# Tuning a nanobody against a cupredoxin-like domain

The target is an EfeO-type cupredoxin-like domain-containing protein from Nitrosomonadales: MKISLLLLTWAYLGLVTISMTVSAAPNEISREQQARKPITVTIDAFQFQPDEIMIKRGQSIIFINKDEVPHTVTPDKNRHFIPSGIIKGGEQHEVLFESVGVQDYSCDFHPSMRGRVIVK

The starting binder is a nanobody (VHH): QVQLVESGGSLVQPGGSLRLSCAASGRTFLIKAIGWFRQAPGKEREFVAAIKWDDGSTNYADSAKGRFTLSRDNTKNTVYLQMNSLKPDDTAVYYCAASPIGDDVEDRRSYAYWGQGTQVTVSS

Backbone model:
Amino acid sequence: MKISLLLLTWAYLGLVTISMTVSAAPNEISREQQARKPITVTIDAFQFQPDEIMIKRGQSIIFINKDEVPHTVTPDKNRHFIPSGIIKGGEQHEVLFESVGVQDYSCDFHPSMRGRVIVK
Amino acid sequence: QVQLVESGGSLVQPGGSLRLSCAASGRTFLIKAIGWFRQAPGKEREFVAAIKWDDGSTNYADSAKGRFTLSRDNTKNTVYLQMNSLKPDDTAVYYCAASPIGDDVEDRRSYAYWGQGTQVTVSS
Repeated sequence: MKISLLLLTWAYLGLVTISMTVSAAPNEISREQQARKPITVTIDAFQFQPDEIMIKRGQSIIFINKDEVPHTVTPDKNRHFIPSGIIKGGEQHEVLFESVGVQDYSCDFHPSMRGRVIVK
Repeated sequence: QVQLVESGGSLVQPGGSLRLSCAASGRTFLIKAIGWFRQAPGKEREFVAAIKWDDGSTNYADSAKGRFTLSRDNTKNTVYLQMNSLKPDDTAVYYCAASPIGDDVEDRRSYAYWGQGTQVTVSS
């Protein structure tokens, strides 16, 4: 499955630029104003880059496949993040991380390709 | 992992025939389709033919229809490409590829595993 989550907690792609001119404002933080730039991991030369990353619960990572061959982002243990499914060469896929803890993953097609997301 | 080894490429005259072989090994249970692609000098890699592993159905590029035939040996994890009526335009490196997907068999981006290639040269 492709892009599975855009409506869950944030919009990304063409993200709303948050102005810092009001950093002292006592504001009600809107989801759009708190929208963060996408966190990305690149798949290149059969490697996840970076292969270890720390994020907050509820954040997503966009996995961008720069290889010509397909890859997957699959949890090593069924730890409640939904696997990416197949990411064809030149494509990308967003993975949502909702469970706190260390989330190890690999590619189903190339088991030596490993990565880690630390979710806090 | 799946490893693929092509063989059978050689020099032949126009009108000749060749049989290419693709032997799969390793985690072959992952294979949903085997495809042949080719790349001539200065050109992009293009689809030639594919066979689906589950039902044996085949798909051929227009340039291959009527001249090339895919088959497989059910006991050896091996696929054969019989190429008849070869033309100089068939000169290329031929690559065997395996797809763990089984769909979009003409799309090279569906293939996770690739062999090293075997050279076919058709020369008068």

The site consists mostly of target loops, including a nonpolar patch around P70, I86 and F109, the neighboring H110 and P111, and the positively charged K88. The nanobody initially engages it mainly through CDR3. Numbering runs sequentially along each chain, not by an antibody scheme.

All structures and binding changes here are computed, not measured. Each variant is compared with the parent, meaning the best design so far.

## CDR3 along the target's K88 and P70

The first variant, D104→N + D107→S, is predicted to be destabilizing for binding. In the parent, both aspartates form salt bridges with the target's K88. Asparagine and serine can hydrogen-bond but carry no charge, and the model cannot place this variant reliably. The weaker attraction to the lysine is a likely cause.

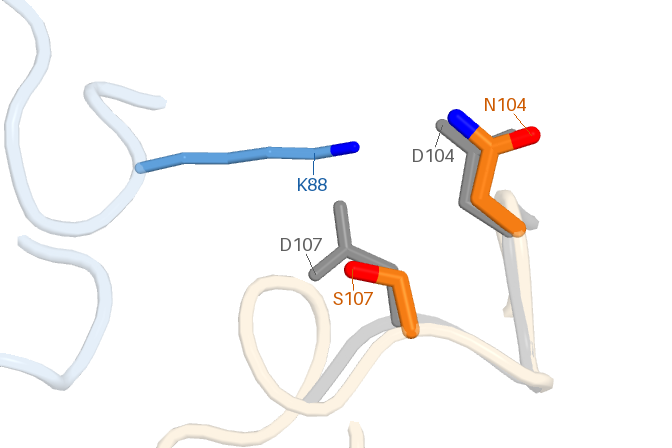
D104→N + D107→S near the target's K88, with the variant laid onto the parent's pose, old side chains in gray, new ones in orange and target residues in blue. Throughout, dashed lines are the polar contacts of just the one model drawn; only those that persist from model to model count as bonds in the text.

For D104→G + D107→K, the interface is predicted to bind much worse. The same acids are lost and the pose is again uncertain. The larger penalty may reflect a lysine facing the like-charged K88 of the target, or a loop loosened by glycine.

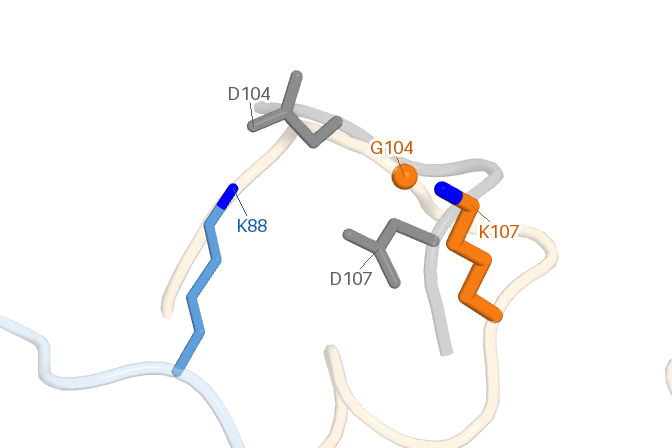
D107→K + D104→G beside the target's K88.

P100→F + R109→H is called far worse in the prediction. The parent's P100 rests against the target's F109, and its R109 against the target's G89. Phenylalanine trades proline's rigidity for bulk, while histidine is shorter than arginine and mostly uncharged. With no dependable pose, neither can be singled out.

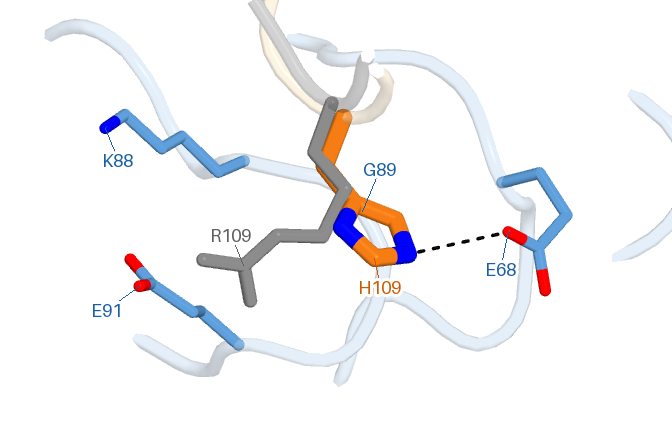
R109→H with the target's E68, K88, G89 and E91.

The computed verdict on Y111→E is strongly destabilizing. This binder tyrosine only grazes the target's V69 and P70, yet without it the model finds no convincing arrangement. So light a contact hardly explains the loss; the tyrosine may instead support the shape of CDR3.

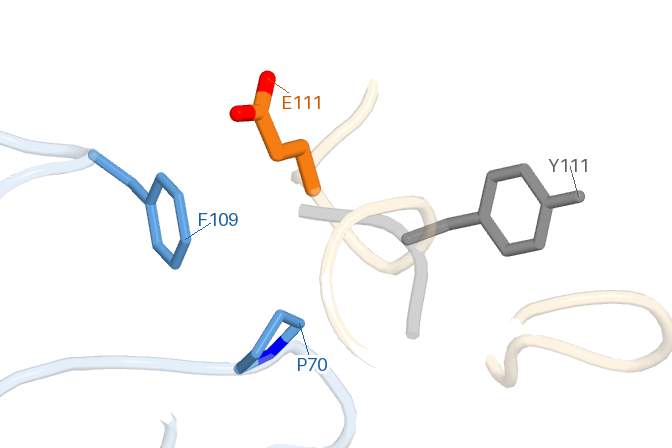
Y111→E near the target's P70 and F109.

## CDR1, CDR2 and the end of CDR3

With R27→M + D54→S, the interface is expected to bind better. In CDR1, R27 only brushes the target's D108 and P111, whereas methionine settles against P111, a natural partner for a flexible nonpolar chain. Position 54 in CDR2 has no lasting contact either way. The contacts point to methionine, but neither substitution is tested alone. Both enter the parent.

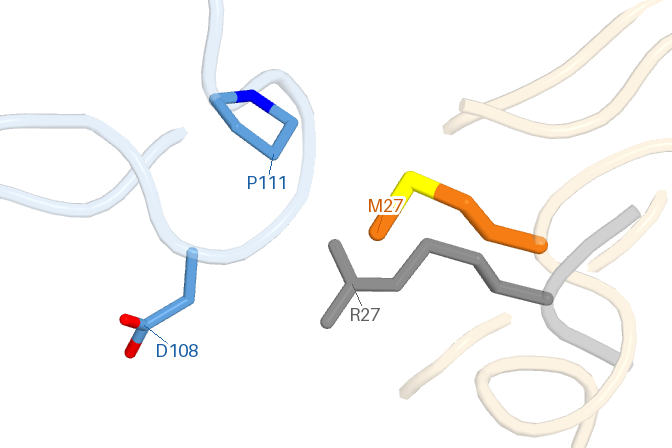
R27→M beside the target's D108 and P111.

For Y111→F + Y113→P, the predicted call is far worse. The binder's Y113 lies against the target's F109 and hydrogen-bonds to its backbone. Proline cannot reproduce that side-chain bond and constrains the main chain, while phenylalanine removes the hydroxyl at binder position 111. The pose becomes unreliable, and either change could be responsible.

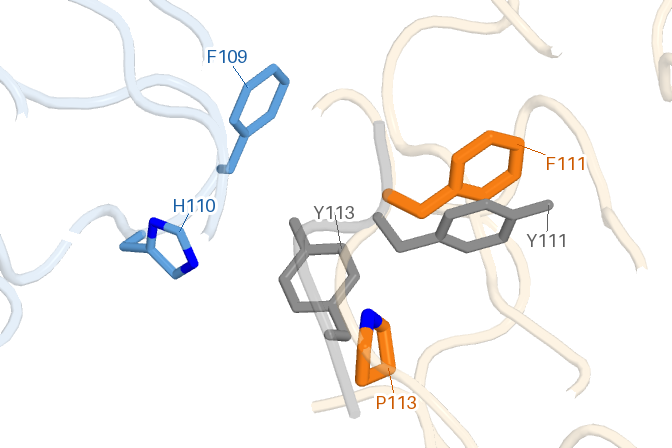
Y113→P + Y111→F with the target's F109 and H110.

L30→I + Y113→D is predicted to be strongly stabilizing. The binder's L30 makes only glancing contact with the target's D108, but isoleucine packs against the target's F109. D113 gives up the tyrosine's contacts and hydrogen-bonds to the target's H110. The binder's Q1 also gains a backbone-to-backbone hydrogen bond with that phenylalanine and leans on the histidine.

One reading is that the smaller aspartate lets the N-terminus approach while isoleucine takes over the nonpolar packing. The credit is shared, and this variant becomes the parent.

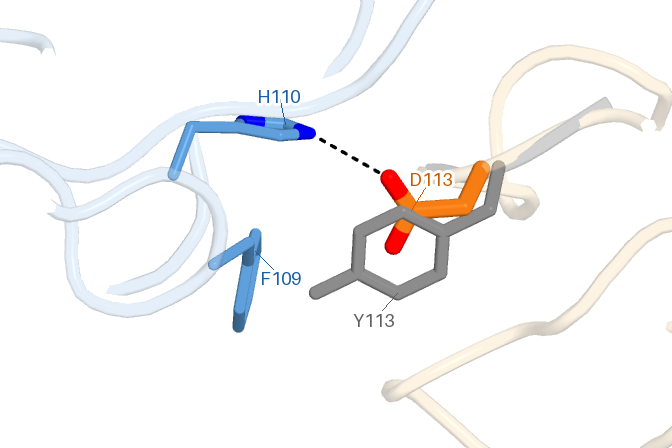
Y113→D next to the target's F109 and H110.

## Around the target's G89 and H110

For R109→K + Y111→I, the modelled interface binds much worse. In this parent, the binder's R109 lies along the target's K88 and hydrogen-bonds to the backbone of G89. Lysine keeps the charge but only skims the surface, and isoleucine stays as marginal a contact as tyrosine.

The losses spread: the binder's I101 leaves the target's P70, D107 loses its salt bridge to K88, and D113 loses its bond to H110. This suggests that CDR3 shifts as a whole.

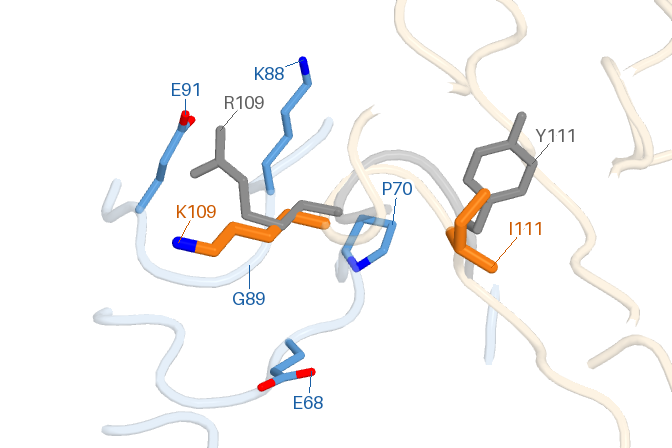
R109→K + Y111→I with the target's E68, P70, K88, G89 and E91.

D113→S draws a predicted call of far worse. Serine does not maintain the hydrogen bond to the target's H110, and the backbone bond from the binder's Q1 to the target's F109 disappears too. This lone substitution shows that the aspartate matters in this parent, perhaps because its carboxylate reaches farther and accepts hydrogen bonds more strongly than a hydroxyl.

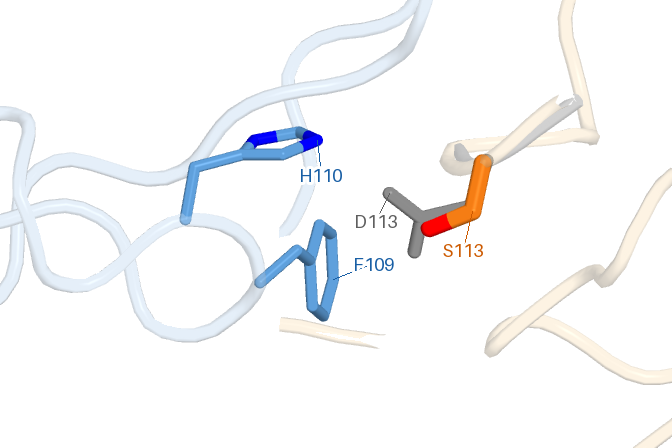
D113→S near the target's F109 and H110.

P100→V + R109→M is computed to be sharply destabilizing. Valine keeps proline's contact with the target's F109 and adds one with P70, but the binder's I101 loses its own hold on P70. Methionine packs against the target's E68 and G89, yet cannot donate arginine's hydrogen bond. The new packing apparently fails to repay what is lost.

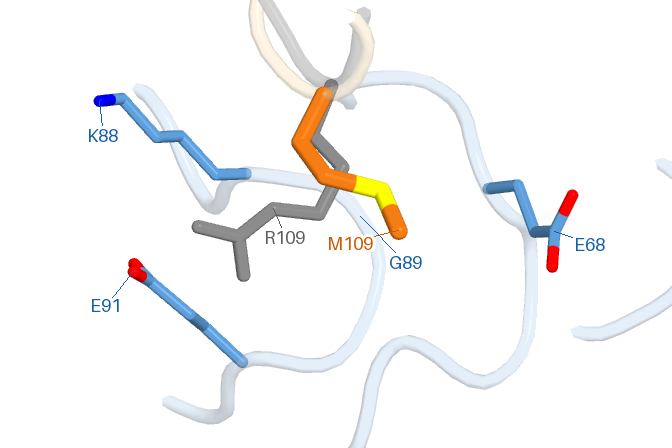
R109→M among the target's E68, K88, G89 and E91.

## The periphery and the CDR3 core

With D55→G, the interface is predicted to bind about the same. Neither residue at this CDR2 position has a persistent contact with the target, which fits the neutral result. The parent keeps D55.

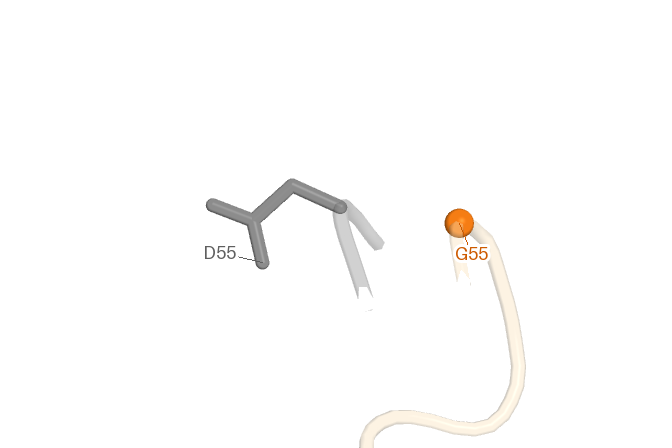
D55→G, with no target residue close enough to draw.

The predicted call on D113→T is far worse. Like serine, threonine loses the bond to the target's H110, and the binder's Q1 again loses its backbone bond. A small polar side chain seems insufficient here without aspartate's charge or geometry.

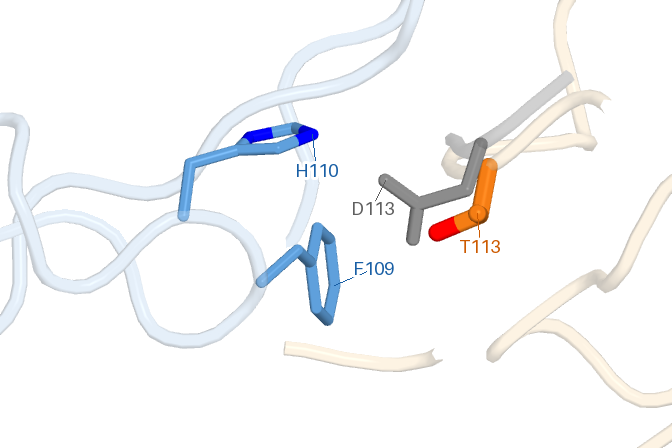
D113→T near the target's F109 and H110.

I101→V + A112→I is modelled as strongly destabilizing, with no trustworthy pose. The parent's I101 packs against the target's P70 and I86. Its A112 nestles against the target's P70 and F109 and makes a backbone hydrogen bond to H110. Valine may leave a gap, and isoleucine may crowd a space suited to a methyl group; the two effects cannot be separated.

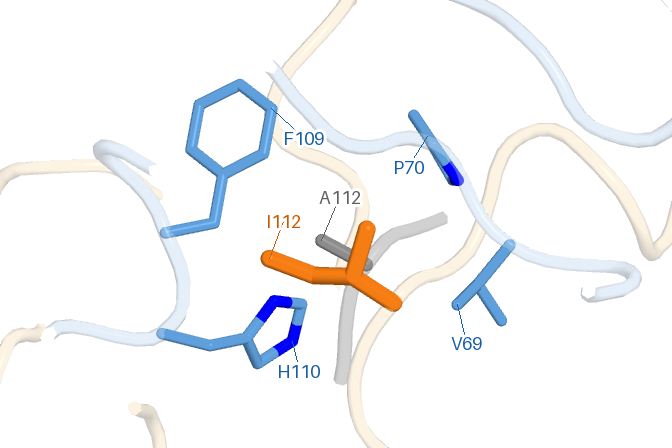
A112→I facing the target's V69, P70, F109 and H110.

For S99→D, the interface is expected to bind better. Neither side chain touches the target steadily, but the rest of CDR3 changes its contacts. The binder's D103 replaces D104 in the salt bridge with the target's K88, and the binder's R109 loses its hydrogen bond to the target's G89. The gain seems indirect, perhaps through loop shape or added negative charge. D99 joins the parent.

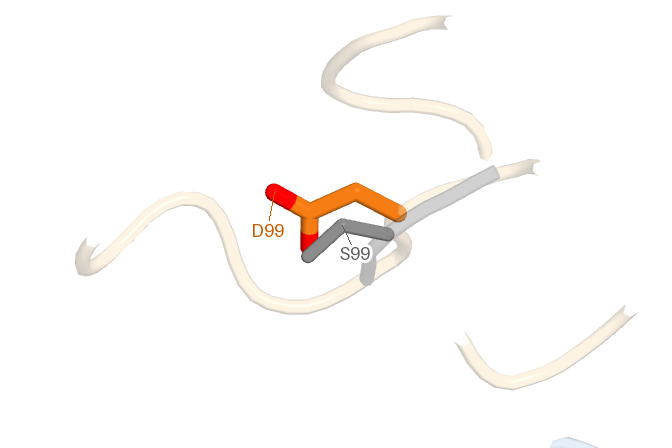
S99→D, with no target residue near enough to show.

For Y111→L, the predicted call is far worse. Leucine skims the target's V69 and P70 just as tyrosine does, and the binder's R109 even gains packing and a backbone hydrogen bond with the target's G89. The contacts do not explain this result. Every variant that replaces the binder's Y111 fares badly, consistent with a structural role.

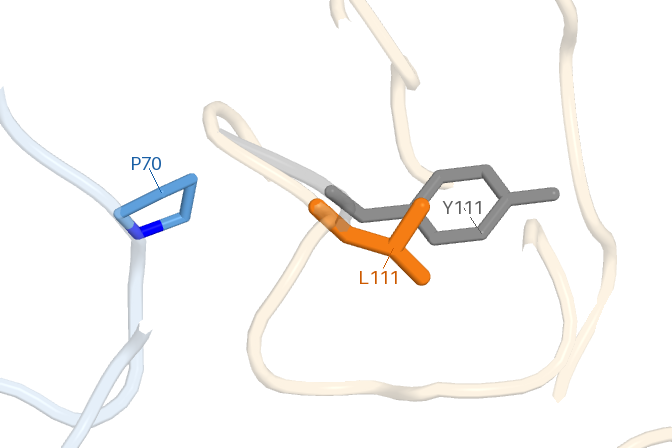
Y111→L beside the target's P70.

## The complete interface

The best design carries R27→M + L30→I + D54→S + S99→D + Y113→D. It has a confidently modelled interface and is predicted to bind far better than the start.

Its sequence is: QVQLVESGGSLVQPGGSLRLSCAASGMTFIIKAIGWFRQAPGKEREFVAAIKWSDGSTNYADSAKGRFTLSRDNTKNTVYLQMNSLKPDDTAVYYCAADPIGDDVEDRRSYADWGQGTQVTVSS

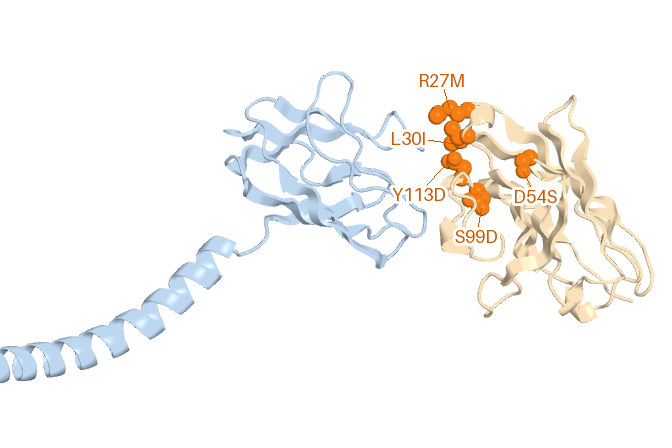
The whole final complex, with the target in pale blue, the binder in pale orange and side chains that differ from the start as orange spheres.

## What this target wants

The predictions favor close-fitting nonpolar side chains over the target's P70, I86, F109 and P111. The binder supplies them through M27 and I30 in CDR1 and P100, I101 and the small A112 in CDR3. Next to this patch, they favor aspartate at binder position 113 to hydrogen-bond with the target's H110, accompanied by Q1 pairing with the target's backbone.

The target's K88 is best met by acids, here the binder's D103 and D107, with a hydrogen bond from the binder's S110. Arginine persists at binder position 109, where it forms a salt bridge with the target's E91 despite lying near the positive K88. The predictions also favor the binder's Y111 and D99, although neither makes firm contact.

They argue against stripping the acids that face the target's K88, replacing the binder's Y111, or putting serine or threonine at binder position 113. Variants that alter the binder's P100, I101, R109 or A112 also fare poorly, though only paired substitutions test those positions.